Student: The target is the baseplate assembly protein from Caproicibacterium.
Target sequence: MLNQLLQAAPVQEPAQMGKITGAANVQTLTDYAGVQMCAPWGVRWRAPDGTRAVLLKTEDGVVCTGVPFDGTTLQPGELLLCAEGGAQIYLKANGEVVINGQTFPAVKQERANGNSN
Starting nanobody, the first reference, numbered sequentially along the chain: QVQLVESGGGLVQPGRSLRLSCAASGYTVSNKRIAWYRQAPGKQRELVASISDGDELRYADSVKGRFTISRDNGKNTVYLQMNSLKPEDTAVYYCNVDFTPYWGQGTQVTVSS

The predicted pose of the binder on its target:
């Protein structure tokens, strides 16, 4: 009875914060290797060393779920892709797209069907 | 909204030093990634130095040992100490905090005899 209770569930570890030290390496109090990155399908990223990372333990190993950032950098309804060298793709809430500082206007709404003149 | 104002640039002779400052408003610099970039006429913007959100320092090879990035949380200000300046360091310098898409005007550094 007591041994079964002590083995009933391992203590769940919270998500851990770590520091990226390589392509699949993250340092916490314990150094992890073979860490896989989670991202939307088709998106690949490699953060520079020293970037903070959020780690979760899964049945298939430790995964990096992402890199925290301060949401106050953007306005509601905006998206930003950025890279270490300063490249940016910035989708504004008003529909404008800014690529490396060059603004592309929002798609204008076409006339309704049947408006030929 | 985030605003960044760079200052401290100027015309200096080779071998001299400058200290650039970047005042941030609407955003704190503490515990954030901070970086300095530069852009010479006709060239792409390049990363010069950064402090990661994990406090790791990185420098472009061309400036290692000469430049030092730092921050002062009390003044909400980012610095770039530039020593032993060379003509190839001539550029407009920009700071950036946490990849904000809002860039300042930059500060011009010109190194020439």
């Amino acid at each position: 009875m007591l041994n079964q209770l002590l083995q009933a569930a391992p203590v769940q570890e919270p998500a851990q914060m770590g520091k990226i030290t390589g392509a699949a390496n993250v340092q916490t109090l314990t150094d992890y290797a073979g860490v896989q990155m989670c991202a939307p399908w088709g998106v690949r990223w490699r953060a520079p060393d020293g970037t903070r990372a959020v780690l979760l333990k899964t049945e298939d190993g430790v995964v990096c779920t992402g890199v925290p950032f301060d949401g106050t950098t953007l306005q509601p309804g905006e998206l930003l892709l950025c890279a270490e060298g300063g490249a940016q793709i910035y989708l504004k809430a008003n529909g404008e797209v800014v690529i490396n500082g060059q603004t592309f206007p929002a798609v204008k709404q076409e006339r309704a069907n049947g408006n030929s003149n | 909204q985030v605003q960044l104002v760079e200052s401290g640039g100027g015309l200096v002779q080779p071998g001299r030093s400058l200290r650039l400052s970047c005042a941030a408003s609407g955003y704190t610099v503490s515990n954030k990634r901070i970086a300095w970039y530069r852009q010479a006429p006709g060239k792409q913007r390049e990363l010069v130095a950064s402090i990661s959100d994990g406090d790791e320092l990185r420098y472009a090879d061309s400036v290692k040992g000469r430049f030092t990035i730092s921050r002062d949380n009390g003044k909400n200000t980012v610095y770039l100490q530039m020593n032993s300046l060379k003509p190839e360091d001539t550029a407009v310098y920009y700071c950036n905090v946490d990849f904000t898409p809002y860039w300042g005007q930059g500060t011009q550094v010109t190194v020439s005899s």
Every structure and every effect on binding discussed here is computed, scored at the interface by a structure prediction model, and none has been measured.

Student: The first variant carries the mutation E56G. In the reference, the binder's E56, in CDR2, packs on the target's D49 and G50, and its side chain hydrogen-bonds to the backbone of G50. What does glycine do?

Tutor: Predicted binding is essentially unchanged, so the reference stays. G56 keeps only slight contact with D49 and G50, and the hydrogen bond is gone. Glycine has no side chain to offer, so E56 probably contributes little here.

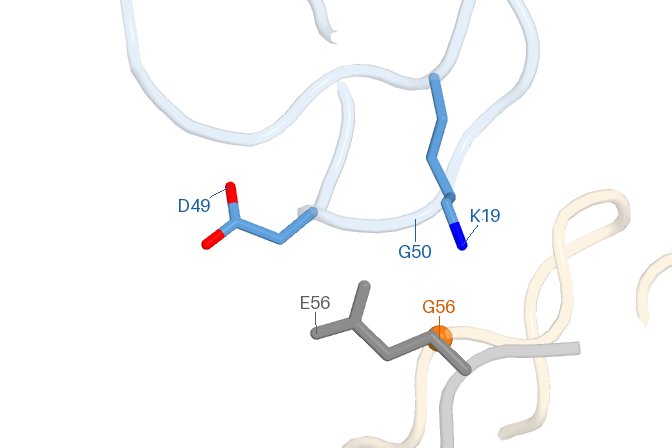
E56G in close-up, with the old side chain in gray, the new one in orange and target residues K19, D49 and G50 in blue. Each close-up shows one of several predicted models, with close polar atoms joined by dashes; only those that persist from model to model count as bonds in the text.

Student: Next, R33K and S52N together. R33, in CDR1, forms a salt bridge with the target's E84. S52, in CDR2, packs on G50 and hydrogen-bonds to its backbone.

Tutor: The pair is expected to leave affinity about where it was, and neither mutation is kept. K33 has no steady contact with the target, while N52 still hydrogen-bonds to the backbone of G50. The binder's R58 now forms a salt bridge with E84, which may make up for the charge pairing lost at 33.

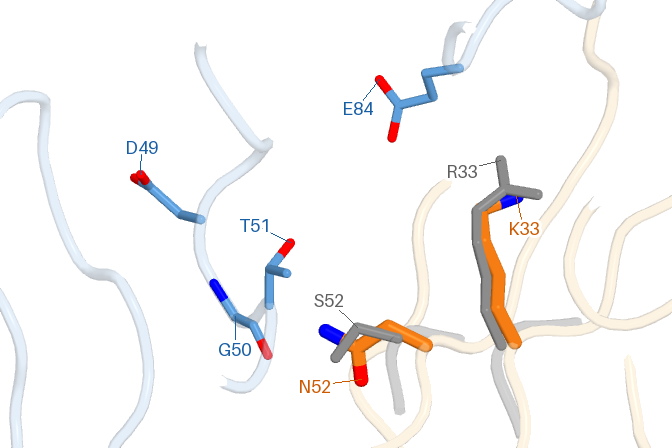
S52N and R33K, drawn with target residues D49, G50, T51 and E84.

Student: What if R33 becomes aspartate, R33D, alongside P101N? P101, in CDR3, packs on the target's L74, L80 and Y90.

Tutor: This variant is predicted to impair binding severely, and the reference stands. The model doesn't place either new residue reliably, so there are no contacts to interpret. One likely problem is that D33 would put a negative charge where R33 met the negative E84, but the variant can't separate that from P101N.

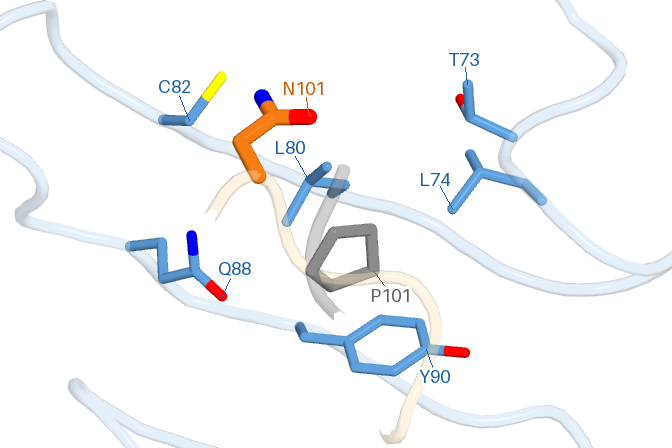
P101N, drawn with target residues T73, L74, L80, C82, Q88 and Y90.

Student: Now R33T with G54T. R33 still bridges to E84, and G54, in CDR2, shares a backbone-to-backbone hydrogen bond with G50.

Tutor: No real change in affinity is expected, and the reference is retained. T33 makes no steady contact, but T54 packs on K19, G50 and R52, and its side chain hydrogen-bonds to the backbone of G50. R58 again pairs with E84, so the opposite charge that E84 favors can probably come from more than one binder position.

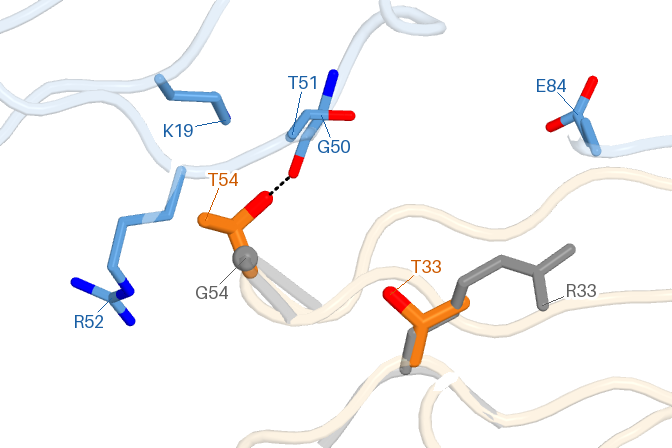
G54T and R33T, drawn with target residues K19, G50, T51, R52 and E84.

Student: The next variant joins R33Y to D53P. D53, in CDR2, packs on the target's R52 and hydrogen-bonds to its backbone through the side chain.

Tutor: Predicted binding is weaker, so both mutations are dropped. Y33 does find E84, packing on it and hydrogen-bonding to it, but P53 has no steady contact. Proline's side chain can't form the hydrogen bond that D53 made, a plausible part of the loss, though the two mutations aren't tested apart.

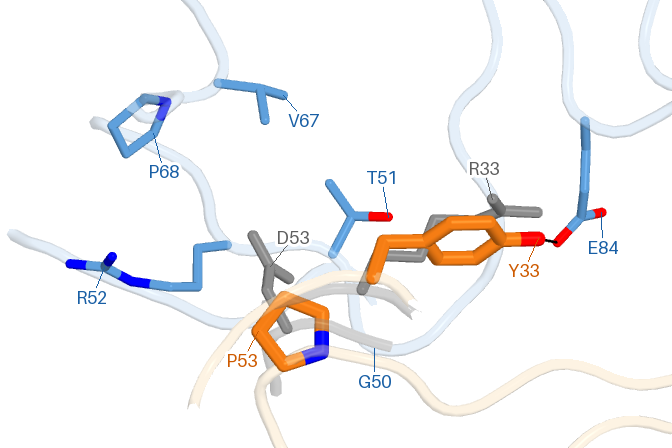
D53P and R33Y, drawn with target residues G50, T51, R52, V67, P68 and E84.

Student: And D53L with D98K? D53 holds R52 as before, and D98, in CDR3, hydrogen-bonds through its side chain to the backbone of the target's D70.

Tutor: This one is also predicted to impair binding, and the reference is unchanged. Neither L53 nor K98 is placed with confidence. Each mutation removes an acidic side chain that was hydrogen-bonding to the target, which probably matters, but how the loss divides between them is unknown.

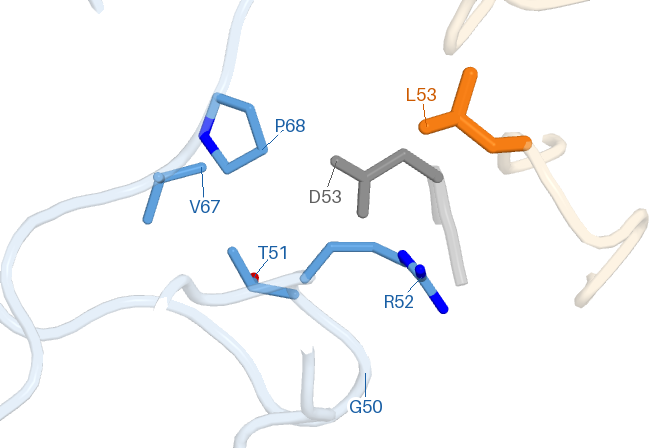
D53L, drawn with target residues G50, T51, R52, V67 and P68.

Student: Here is a single mutation, K32H. K32, in CDR1, packs on D70 and forms a salt bridge with it.

Tutor: The change is expected to reduce affinity, so K32 stays. The model gives no dependable position for H32. Histidine is mostly uncharged at neutral pH, so it is likely a poorer partner than lysine for the negative D70.

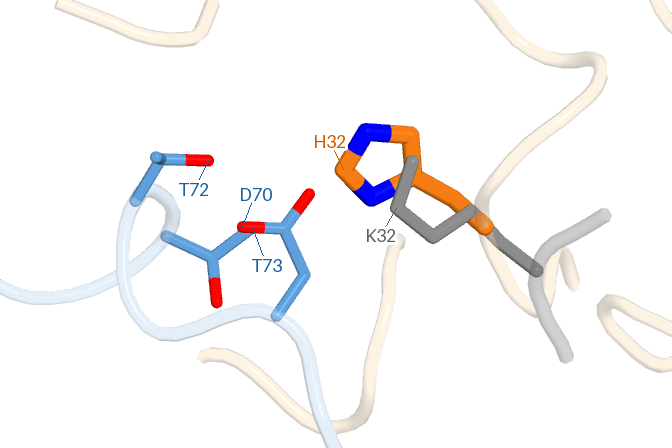
K32H, drawn with target residues D70, T72 and T73.

Student: What about D98I plus T100V in CDR3? D98 hydrogen-bonds to the backbone of D70, while T100 uses its own backbone to hydrogen-bond to Q88.

Tutor: Predicted binding is weaker again, and the reference carries on as it was. I98 has only marginal contact, with E84. V100 packs on T73 and keeps the backbone hydrogen bond to Q88. Isoleucine's side chain can't hydrogen-bond, so the loss at 98 is the likelier cause, though not an isolated one.

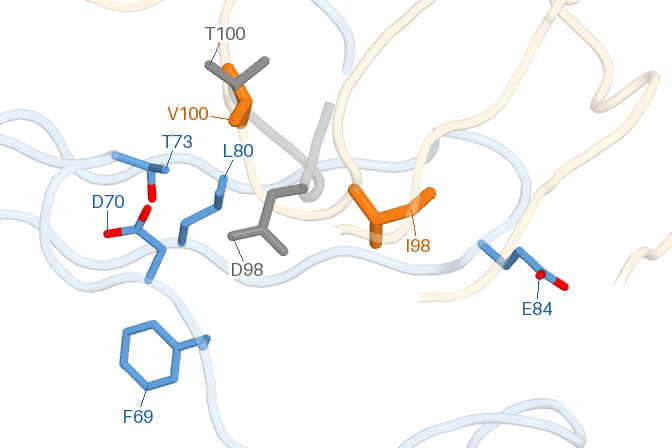
T100V and D98I, drawn with target residues F69, D70, T73, L80 and E84.

Student: Then D98E alone, which lengthens the side chain that hydrogen-bonds to the backbone of D70?

Tutor: It comes out level with the reference, which keeps D98. E98 still hydrogen-bonds to the backbone of D70 and also packs on F69, D70 and T73. Aspartate and glutamate share the same acidic group, which probably explains why predicted binding holds.

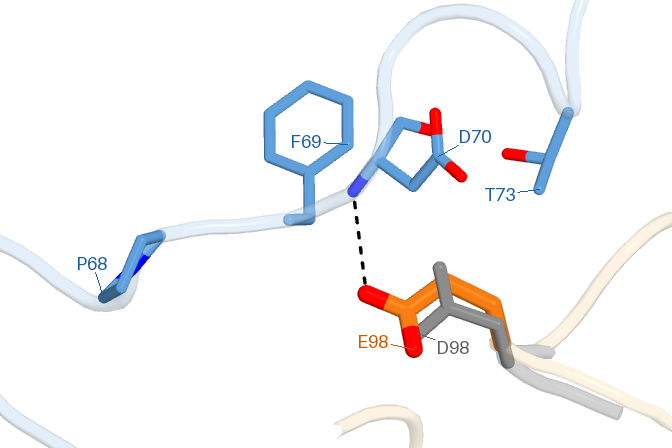
D98E, drawn with target residues P68, F69, D70 and T73.

Student: D53P returns, now with P101I. D53 hydrogen-bonds to the backbone of R52, and P101 packs on L74, L80 and Y90.

Tutor: The model predicts a drastic loss of binding, and neither mutation is adopted. Both new residues lack a trustworthy placement. Proline at 53 again can't replace the side-chain hydrogen bond, but the contacts don't show how much of the loss belongs to P101I.

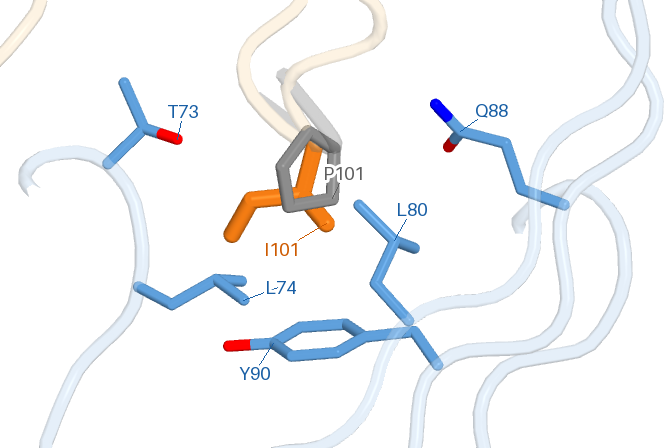
P101I, drawn with target residues T73, L74, L80, Q88 and Y90.

Student: Now F99Y by itself. F99, in CDR3, packs on the target's C82, and its backbone hydrogen-bonds to Q88.

Tutor: This mutation is predicted to improve binding, so Y99 enters the reference. Y99 keeps both earlier contacts and adds a hydrogen bond to E84. Tyrosine is phenylalanine plus a hydroxyl group, and that polar group is the likely source of the gain.

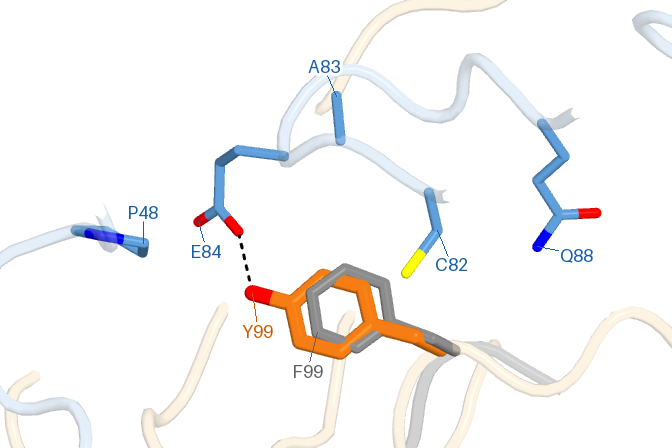
F99Y, drawn with target residues P48, C82, A83, E84 and Q88.

Student: With Y99 in the reference, what does Y99V do? Y99 packs on C82 and hydrogen-bonds to E84, and its backbone hydrogen-bonds to Q88.

Tutor: Affinity is expected to fall sharply, so Y99 remains. V99 still packs on C82, but both hydrogen bonds disappear. Valine is smaller and has neither an aromatic ring nor a hydroxyl, which probably leaves this spot poorly filled.

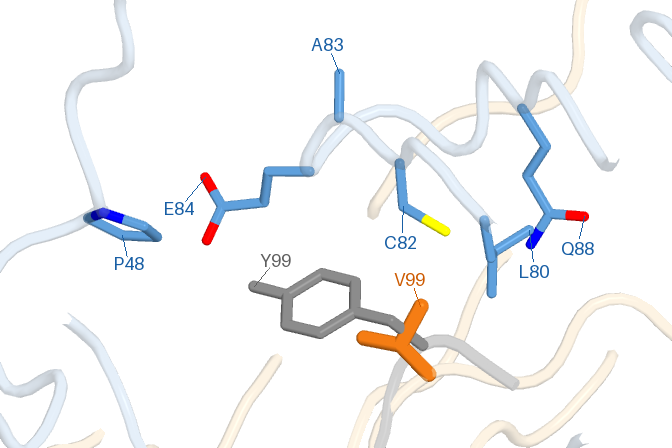
Y99V, drawn with target residues P48, L80, C82, A83, E84 and Q88.

Student: Next come S52T and P101Q. S52 packs on G50 and hydrogen-bonds to its backbone, and P101 packs on L74, L80 and Y90.

Tutor: Predicted binding is stronger, and both mutations join the reference. T52 repeats the contacts of S52. Q101 packs on L80 and Y90, and its side chain hydrogen-bonds to Y90 and to the backbone of T73. Glutamine's polar end may therefore explain the gain, but S52T hasn't been ruled out.

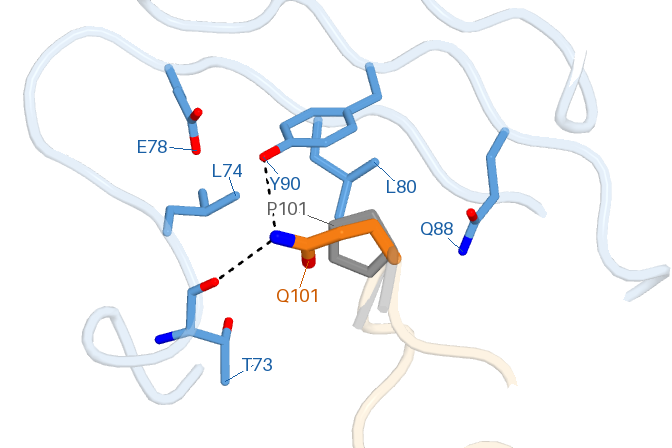
P101Q, drawn with target residues T73, L74, E78, L80, Q88 and Y90.

Student: Suppose 52 goes back to serine while 101 turns greasy: T52S with Q101I. T52 holds G50, and Q101 has the contacts you just described.

Tutor: That pair is predicted to impair binding, so T52 and Q101 both stay. S52 makes the same contacts as T52. I101 still packs on L80 and Y90 but loses the hydrogen bonds to Y90 and T73, since its side chain has no polar group. That points toward 101, without proving it.

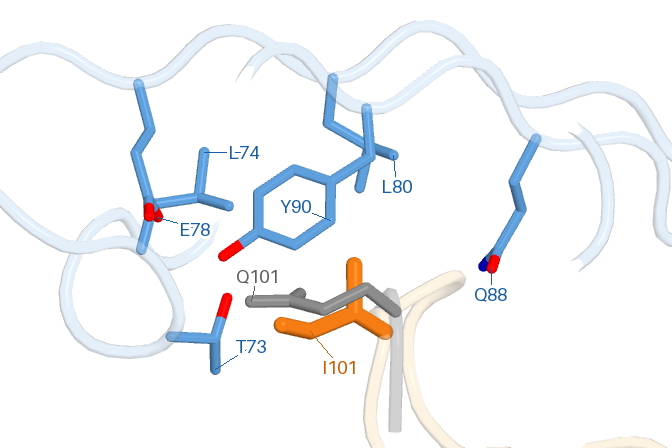
Q101I, drawn with target residues T73, L74, E78, L80, Q88 and Y90.

Student: The next variant has N31E and D53N. N31, in CDR1, has no steady contact with the target. D53 packs on T51 and R52 and hydrogen-bonds to the backbone of R52.

Tutor: The two together are expected to enhance affinity, and both are carried forward. E31 still has no steady contact, and N53 keeps every contact D53 had. R58 gains a hydrogen bond to the backbone of D49, but the contacts don't clearly explain the improvement or assign it to either mutation.

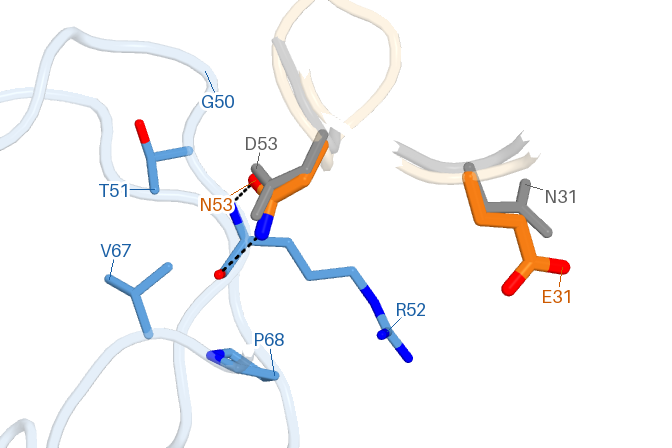
D53N and N31E, drawn with target residues G50, T51, R52, V67 and P68.

Student: And N53L with Y102T? N53 has the contacts just listed, and Y102, in CDR3, packs on T73 and hydrogen-bonds to its backbone.

Tutor: Predicted binding is far weaker, and the reference keeps N53 and Y102. Neither L53 nor T102 is confidently placed. Leucine can't make the hydrogen bond that N53 makes, a probable cost, but the share due to Y102T is unknown.

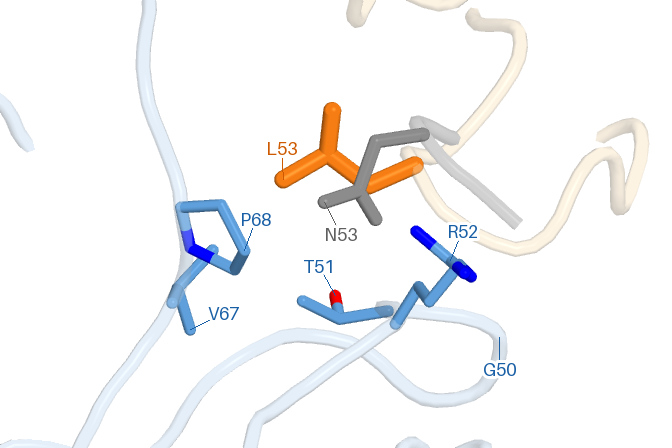
N53L, laid onto the earlier design's pose, with target residues G50, T51, R52, V67 and P68.

Student: So which design ends up best?

Tutor: The reference carrying N31E, S52T, D53N, F99Y and P101Q, whose predicted binding is far stronger than the starting nanobody's.
Final design: QVQLVESGGGLVQPGRSLRLSCAASGYTVSEKRIAWYRQAPGKQRELVASITNGDELRYADSVKGRFTISRDNGKNTVYLQMNSLKPEDTAVYYCNVDYTQYWGQGTQVTVSS

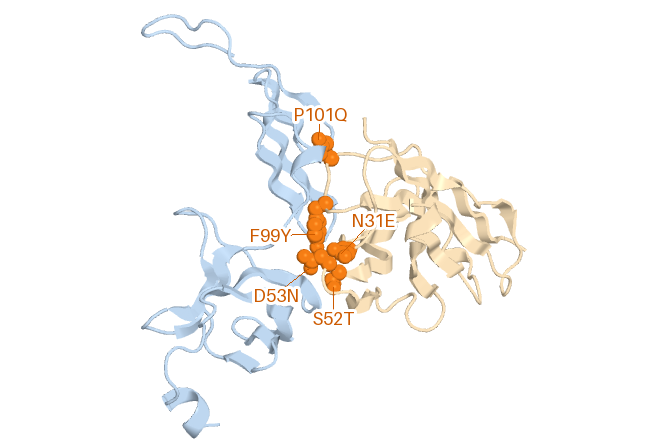
The whole final complex, with the target in pale blue, the binder in pale orange and the side chains that differ from the start as orange spheres.

Student: What does this target want from a binder?

Tutor: The predictions favor matching its charges and exposed backbone. The clearest lessons come from single mutations. At 99, tyrosine beats phenylalanine, and valine is a poor substitute. At 32, lysine suits D70 better than histidine. At 98, an acid of either length serves, while isoleucine and lysine appear only in weaker pairs.

Other lessons are less certain because mutations came together. Position 53 seems to need a side chain that hydrogen-bonds to the backbone of R52, as aspartate and asparagine do, so avoid proline and leucine. At 101, glutamine looks best, and asparagine and isoleucine appear only in weaker variants. Y102 is best left alone, given its contacts with T73.

Some positions are forgiving. Serine, asparagine and threonine at 52 all hydrogen-bond to the backbone of G50, and 56 tolerates glycine. Position 33 accepts lysine or threonine, perhaps because R58 can reach E84, but an acid there is a risk.